Scientist: The target is a ribosomal protein/NADH dehydrogenase domain-containing protein from sordariomyceta: MSGKYAFTKALKEVRFLFCQTGEHSAATRSFVARAYPTMKKNNPQTPILLREAAGTLPKVYARYEFGVEKSQSLEGLSDKQIEDTVTTLVKNGA

The starting antibody Fv, numbered sequentially along each chain, is: VH: EVQLVESGGGLVQPGGSLRLSCATSGYTFTDYYIHWMRQAPGKGLEWVAGIYPGDGKTSHNQRFMDRFTISVDKSTSTAYMQMNSLRAEDTAVYYCARPGSGEWYDLGKYKIVWGQGTLVTVSS VL: DIQMTQSPSSLSASVGDRVTITCRASQDISGLLNWYQQKPGKAPKLLIYYAAILPSGVPSRFSGSGSGTDYTLTISSLQPEDFATYYCQQTLKYPYTFGQGTKVEIK

Backbone model:
Amino acid sequence: MSGKYAFTKALKEVRFLFCQTGEHSAATRSFVARAYPTMKKNNPQTPILLREAAGTLPKVYARYEFGVEKSQSLEGLSDKQIEDTVTTLVKNGA
Amino acid sequence: EVQLVESGGGLVQPGGSLRLSCATSGYTFTDYYIHWMRQAPGKGLEWVAGIYPGDGKTSHNQRFMDRFTISVDKSTSTAYMQMNSLRAEDTAVYYCARPGSGEWYDLGKYKIVWGQGTLVTVSS
Amino acid sequence: DIQMTQSPSSLSASVGDRVTITCRASQDISGLLNWYQQKPGKAPKLLIYYAAILPSGVPSRFSGSGSGTDYTLTISSLQPEDFATYYCQQTLKYPYTFGQGTKVEIK
């Protein structure tokens, strides 16, 4: 567990955007619920921000050094596919 | 300071109507959901409806939908619940609440701000 | 609608006891569950969200666990201020249903 979600040092923040009520965001909400404690424990200095807004399709953003930003749609992905997508963004850098 | 204050409760006879207000202050009204809950005396909590003032989209508990409707007035930062065709079983304290989900937040700082409630009594 | 069933409906306990309250959903809610504490005449207070996340300012003696349909709120060492009614609420989909409540009383 100590190595799981070990963020690359270039990563400055992670943001999750999703809908509070839509089934299309349910997997993203579930992923955040189970993964956030480990992410925060292993990366206490890195902001992990959430926003829930009506009608918003689920999306993850990673901001890196020098203002570089990447994002990925999470629409239609399972909890496991979301985990793999997020892991790529937070471990592999810009 | 974030505050939500309910008003408009009171005594009403069966078949009557009331409009409840949830006046908000201390935050950007259009950035957060507002939810209505109720609690009958000595009973548990029940979710009634929610609205996102930013786009006006609502969600309703279907068991109340044709009798209870919610709306907002952005100019006064106030949410409303219109209750029609009231029945004795609608006697309850009605709360509004604002979750911390309208702007970017750290999950460890998530809060839900509740009003103190307004009592509706439906009795002949 | 997703039905939420709490157990027990009430319990009596002494200061210092370990208290466990369970909440069962009629279908998988994928960890999307809040716990609330409510004292008489007061609005509910959030204790736990997303099944296990403790908000800042909530005492560490409170914890949540569970997955799927079965969830647990634990108070590791009951304090005088913890005598209250506790509710779970699913937040997977509307209507965001609550459990019927568990009253924790002084023994």

Colleague: Every structure and every mutation's effect here is inferred by computation rather than measured.

Scientist: Light Ile29 has no stable contact with the target. Does light Ile29→Val improve recognition?

Colleague: No, predicted recognition is essentially unaffected, and the starting design remains the parent. Valine makes no stable contact either, which probably explains it.

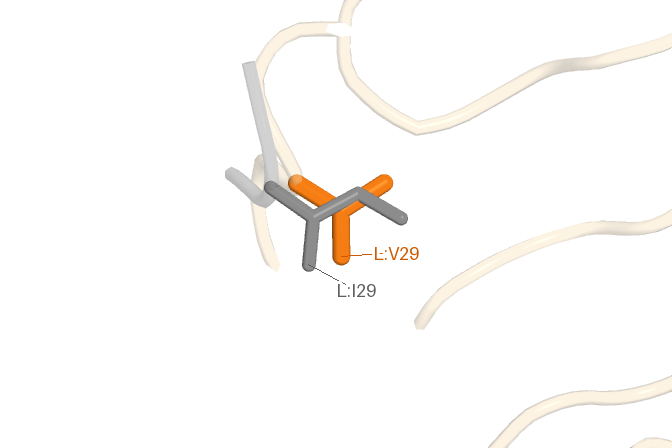
Light Ile29→Val, old side chain gray and new orange, with no target residue (blue in other close-ups) near enough to draw. Throughout, dashed lines are the polar contacts of just the one model drawn; the discussion ignores those that don't recur across predictions.

Scientist: Next come heavy Glu103→Asp and light Tyr96→Leu. The glutamate grazes target Leu50 and Arg51; the tyrosine hydrogen-bonds to target Gln20's backbone and rests against Thr21. Is this design a downgrade?

Colleague: No, it is predicted to be a lateral move, so the parent stays. Aspartate grazes the same residues, while leucine loses the tyrosine's contacts, suggesting those are dispensable.

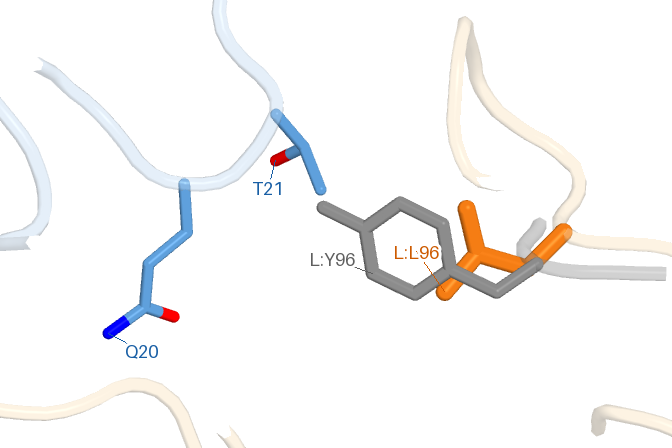
Light Tyr96→Leu with target Gln20 and Thr21.

Scientist: Light Tyr50 lies against the target's helical Val32 and Ala33 and hydrogen-bonds to its Glu52. Is the effect of light Tyr50→Arg on affinity positive, negative or null?

Colleague: Strongly negative, by prediction. No reliable pose emerges, so new contacts are unknown. A flexible, charged side chain may suit this nonpolar patch poorly.

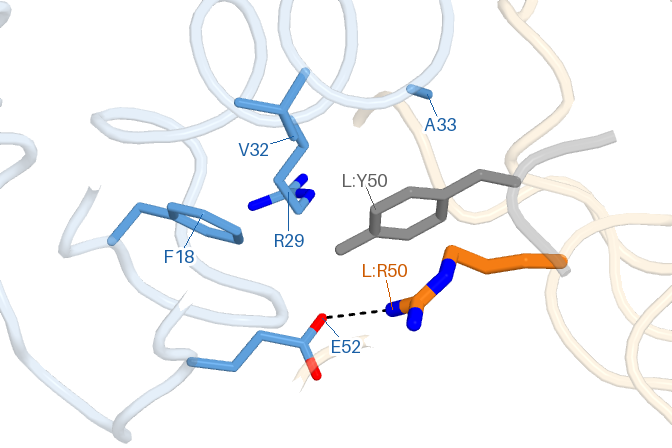
Light Tyr50→Arg with target Phe18, Arg29, Val32, Ala33 and Glu52.

Scientist: Take heavy Pro99→Tyr with light Tyr96→Trp. The proline has no lasting contact, and light Tyr96 meets target Gln20 and Thr21. True or false: binding changes very little.

Colleague: False; predicted binding improves, and this becomes the parent. Tryptophan presses against target Gln20, which the new tyrosine brushes and heavy His35 now hydrogen-bonds. Heavy Gly108 and light Ile53 gain contact with target Tyr36, while heavy Asp106 loses its salt bridge to target Lys40. The rings may enclose the glutamine better, but neither mutation can be credited alone.

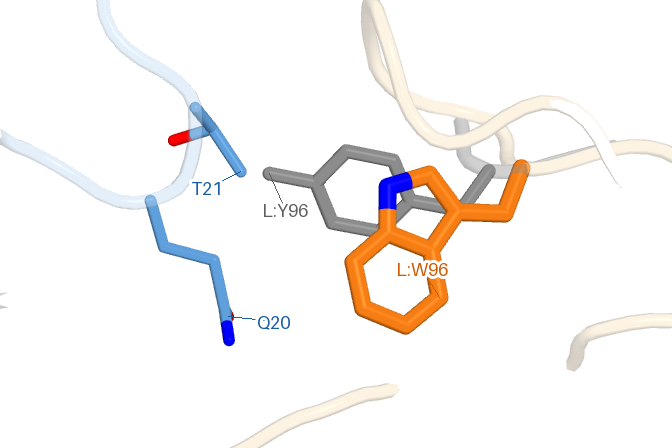
Light Tyr96→Trp with target Gln20 and Thr21.

Scientist: Heavy Gly108 hydrogen-bonds through its backbone to target Tyr36. Should heavy Gly108→Glu be avoided?

Colleague: Yes, predicted binding drops sharply, leaving no trustworthy pose. The loop may need glycine's small size or backbone freedom here.

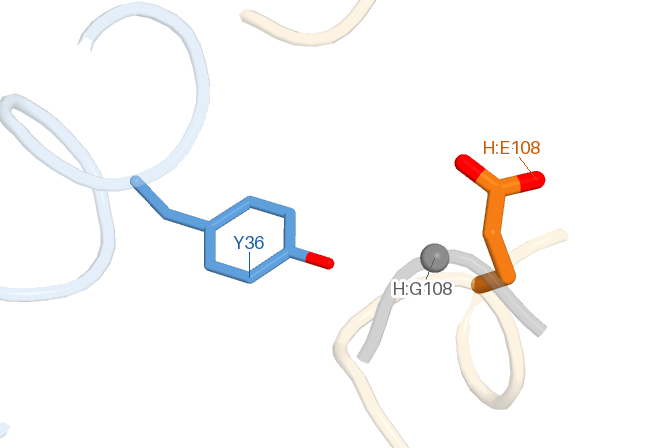
Heavy Gly108→Glu with target Tyr36.

Scientist: Heavy Leu107 sits against target Tyr36 and Leu50. Does heavy Leu107→Val confer better recognition?

Colleague: No, modelled recognition is about the same, and the parent stays. Valine keeps those contacts and adds packing and a backbone hydrogen bond with target Ile48. Either aliphatic side chain seems to suit this hydrophobic patch.

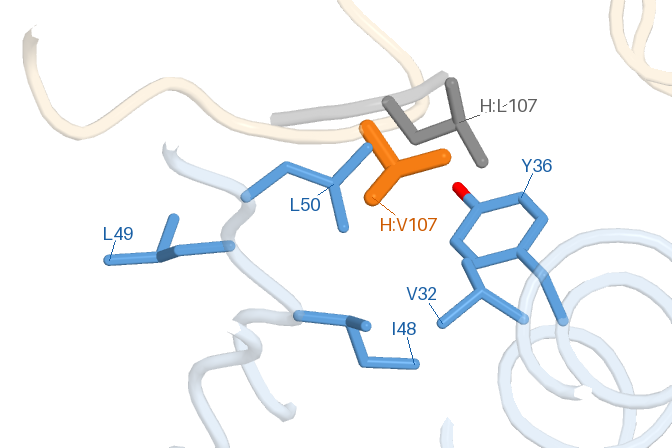
Heavy Leu107→Val with target Val32, Tyr36, Ile48, Leu49 and Leu50.

Scientist: In the parent, light Tyr50 covers target Val32 and Ala33. Should light Tyr50→Ser be considered a downgrade?

Colleague: Yes, a predicted downgrade. Serine reaches only target Ala33, and heavy Tyr105 loses its hydrogen bond to target Glu52, though the salt bridge to target Lys40 returns. With arginine also faring poorly, the ring's broad surface probably matters.

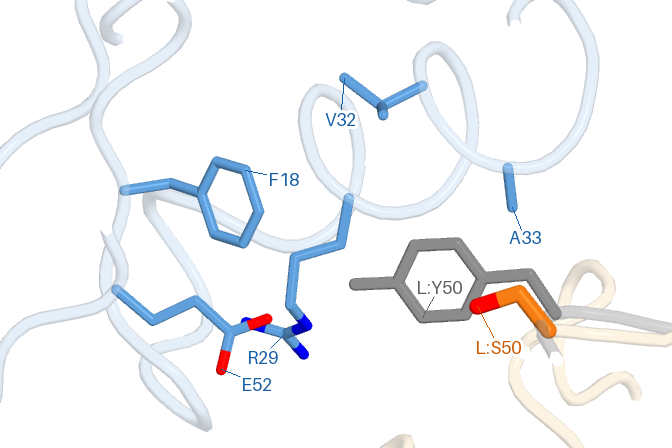
Light Tyr50→Ser with target Phe18, Arg29, Val32, Ala33 and Glu52.

Scientist: Light Leu32 leans on target Arg29. Is light Leu32→Ser positive, negative or null for affinity?

Colleague: Negative, as computed. Serine hydrogen-bonds to that arginine, but light Tyr50 shifts its contacts, and heavy His35 and light Ser30 lose their hydrogen bonds to the target. Nonpolar packing along the arginine may be worth more than a polar bond.

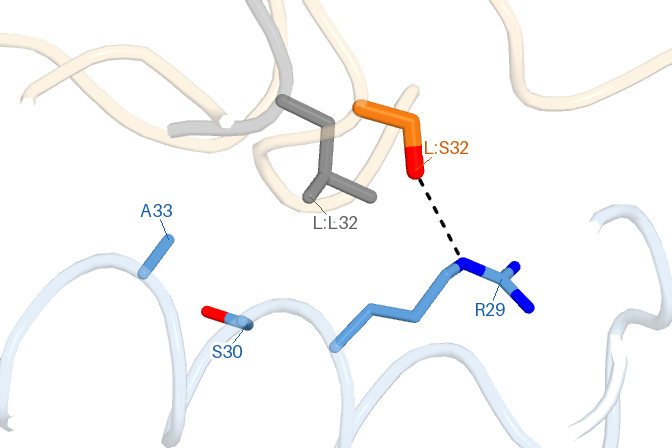
Light Leu32→Ser with target Arg29, Ser30 and Ala33.

Scientist: Now heavy Tyr33→Phe with heavy Tyr99→Gly. The first tyrosine contacts target Gln20 and Glu52, hydrogen-bonding to the latter's backbone; the second skims that glutamine. True or false: binding hardly changes.

Colleague: False; predicted binding deteriorates. Phenylalanine keeps only target Gln20, glycine makes no lasting contact, and hydrogen bonds from heavy His35 and light Thr91 disappear. The missing hydroxyl, the missing ring or both could be responsible.

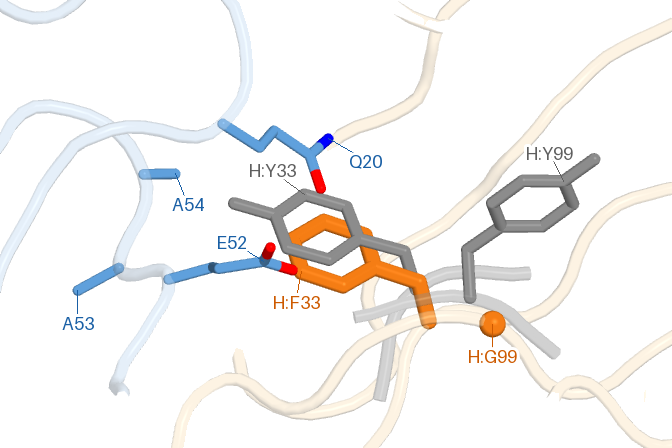
Heavy Tyr33→Phe and Tyr99→Gly with target Gln20, Glu52, Ala53 and Ala54.

Scientist: Should heavy Tyr33→Phe with heavy Gly102→Tyr be avoided? The tyrosine starts with those same contacts, and the glycine's backbone hydrogen-bonds to target Arg51.

Colleague: Yes, binding is expected to drop. The new tyrosine keeps that bond and touches target Ala53. Phenylalanine packs against target Gln20, Glu52 and Ala54 without the hydroxyl's bond, and heavy His35 again loses its own. Both designs point toward that hydroxyl, though neither isolates it.

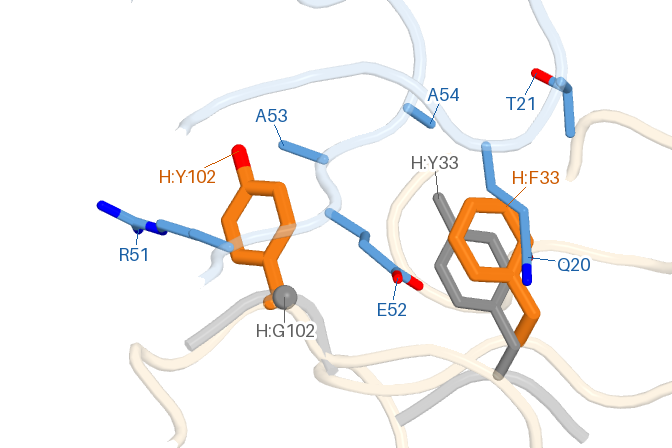
Heavy Tyr33→Phe and Gly102→Tyr with target Gln20, Arg51, Glu52, Ala53 and Ala54.

Scientist: Heavy Lys57 has no consistent contact, and heavy Glu103 grazes target Leu50 and Arg51. Do heavy Lys57→Ile and Glu103→Gly improve recognition?

Colleague: No, predicted recognition worsens. Contacts at both positions are unchanged and don't explain it. Elsewhere, light Tyr50 gains a hydrogen bond to target Glu52, while light Thr91 loses its bond to target Arg29.

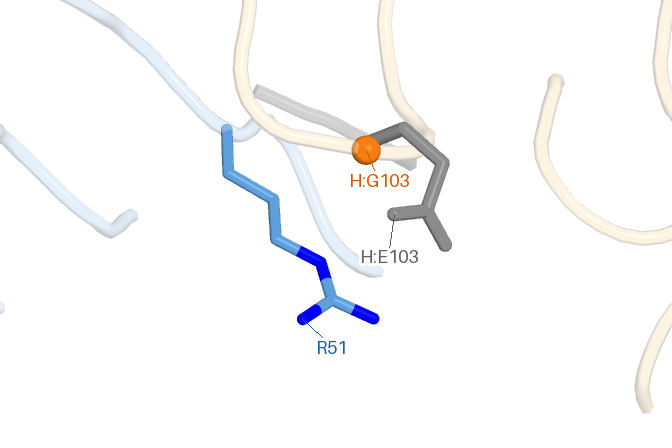
Heavy Glu103→Gly with target Arg51.

Scientist: Light Tyr94 hydrogen-bonds to target Gln20 and rests on Thr21. Would light Tyr94→Ile be a downgrade?

Colleague: No, a predicted upgrade, and the new parent. Isoleucine keeps only the packing on target Thr21. The backbones of heavy Tyr99 and Ser101 gain hydrogen bonds to target Gln20 and Glu52 respectively, and heavy Lys57 reaches target Ala54, though light Thr91's bond goes. A smaller side chain may let the heavy loops settle closer.

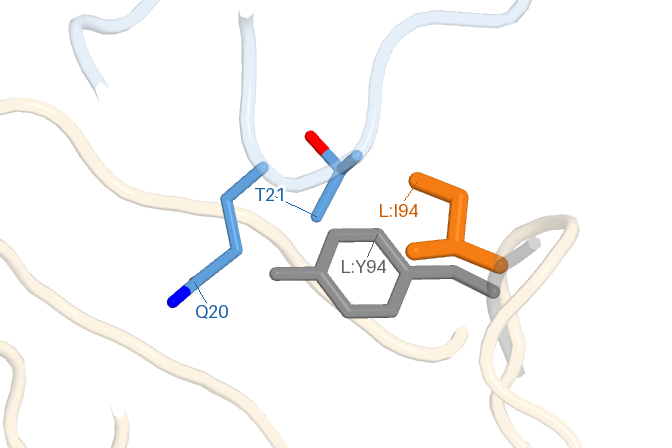
Light Tyr94→Ile with target Gln20 and Thr21.

Scientist: Heavy Tyr105 pairs backbones with target Leu50, hydrogen-bonds to target Glu52 and packs against both. Is the effect of heavy Tyr105→Asp positive, negative or null?

Colleague: Positive for predicted affinity, so this becomes the parent. Aspartate retains only the backbone pairing. Heavy Tyr33 trades its bond to target Glu52's backbone for Gln20's and spreads onto target Ala53 and Ala54. Heavy Gly102's bond and light Lys93's salt bridge to target Glu23 are lost. Less bulk may help neighbors repack, but the contacts don't clearly explain the gain.

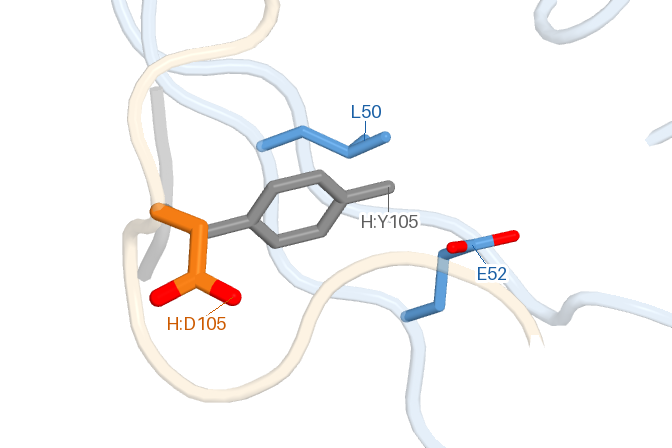
Heavy Tyr105→Asp with target Leu50 and Glu52.

Scientist: Consider heavy Leu107→Val with light Ser30→Lys. The leucine now contacts target Tyr36, Ile48 and Leu50, pairing backbones with the isoleucine; the serine's backbone hydrogen-bonds to target Ser30. True or false: binding changes little.

Colleague: True, as modelled, and the parent stays. Those contacts persist, with valine adding target Val32 and lysine lying against target Ser30. Heavy Asp31 gains a salt bridge to target Arg51 and nearby hydrogen bonds rearrange, apparently without net benefit.

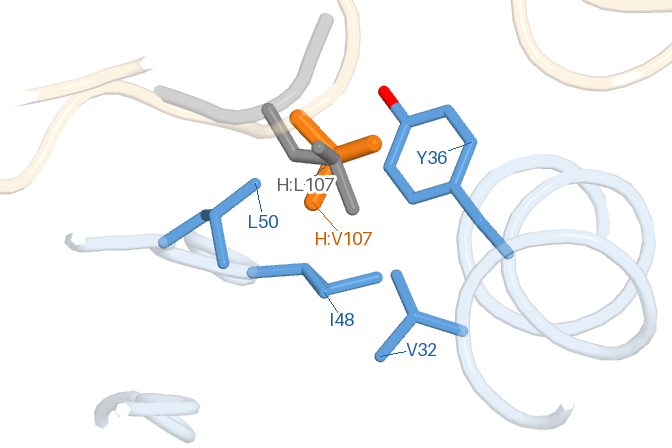
Heavy Leu107→Val with target Val32, Tyr36, Ile48 and Leu50.

Scientist: Heavy Tyr32 has no stable contact, and heavy Asp106 only brushes target Tyr36, Ile48 and Leu49. Should heavy Tyr32→His with Asp106→Lys be avoided?

Colleague: Yes, predicted binding falls steeply. Neither new residue holds a contact, heavy Ser101 and Trp104 lose backbone hydrogen bonds, and heavy Leu107 stops packing against target Ile48. Lysine might be repelled by target Lys40, the aspartate's earlier partner, but the histidine could also contribute.

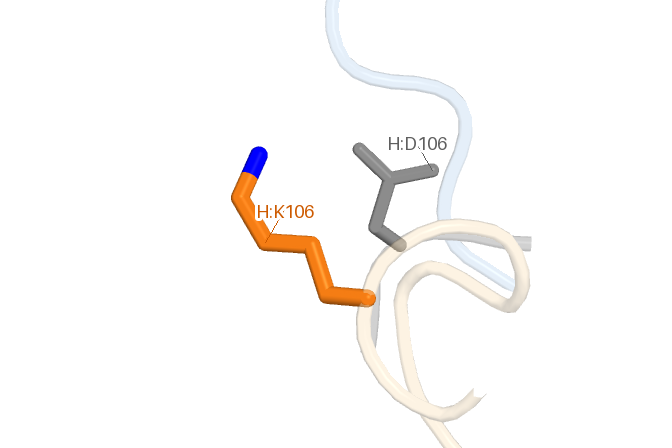
Heavy Asp106→Lys, with the old binder overlaid on the new pose and no target residue near enough to draw.

Scientist: Which design is best overall?

Colleague: The one carrying heavy Pro99→Tyr and Tyr105→Asp with light Tyr94→Ile and Tyr96→Trp. It is predicted to bind far better than the start, with a confidently modelled interface: VH: EVQLVESGGGLVQPGGSLRLSCATSGYTFTDYYIHWMRQAPGKGLEWVAGIYPGDGKTSHNQRFMDRFTISVDKSTSTAYMQMNSLRAEDTAVYYCARYGSGEWDDLGKYKIVWGQGTLVTVSS VL: DIQMTQSPSSLSASVGDRVTITCRASQDISGLLNWYQQKPGKAPKLLIYYAAILPSGVPSRFSGSGSGTDYTLTISSLQPEDFATYYCQQTLKIPWTFGQGTKVEIK

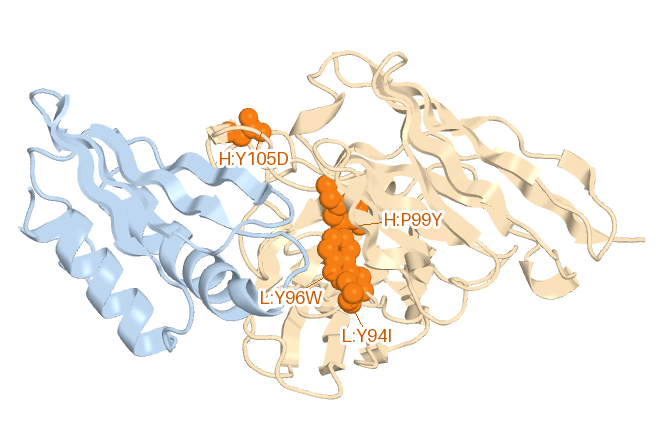
The final complex, target pale blue and binder pale orange, with side chains that differ from the start as orange spheres.

Scientist: What does this target want from a binder?

Colleague: The predictions favor a heavy-chain loop that pairs backbones with the target strand at Ile48 and Leu50. Heavy Trp104, never varied, spreads across the neighboring strands, supported by aspartate rather than tyrosine at heavy 105, leucine or valine at 107, and glycine at 108. Around target Gln20 and Thr21, they favor heavy Tyr33 and His35, heavy Tyr99 together with light Trp96, and a compact nonpolar isoleucine at light 94. Against the target helix, they favor aromatic light Tyr50 and aliphatic light Leu32.

They disfavor serine at either of those last positions, arginine at light 50 and glutamate at heavy 108. Removing heavy Tyr33's hydroxyl, reversing heavy Asp106's charge, or combining heavy Ile57 with Gly103 also looks risky, though that evidence comes only from paired mutations.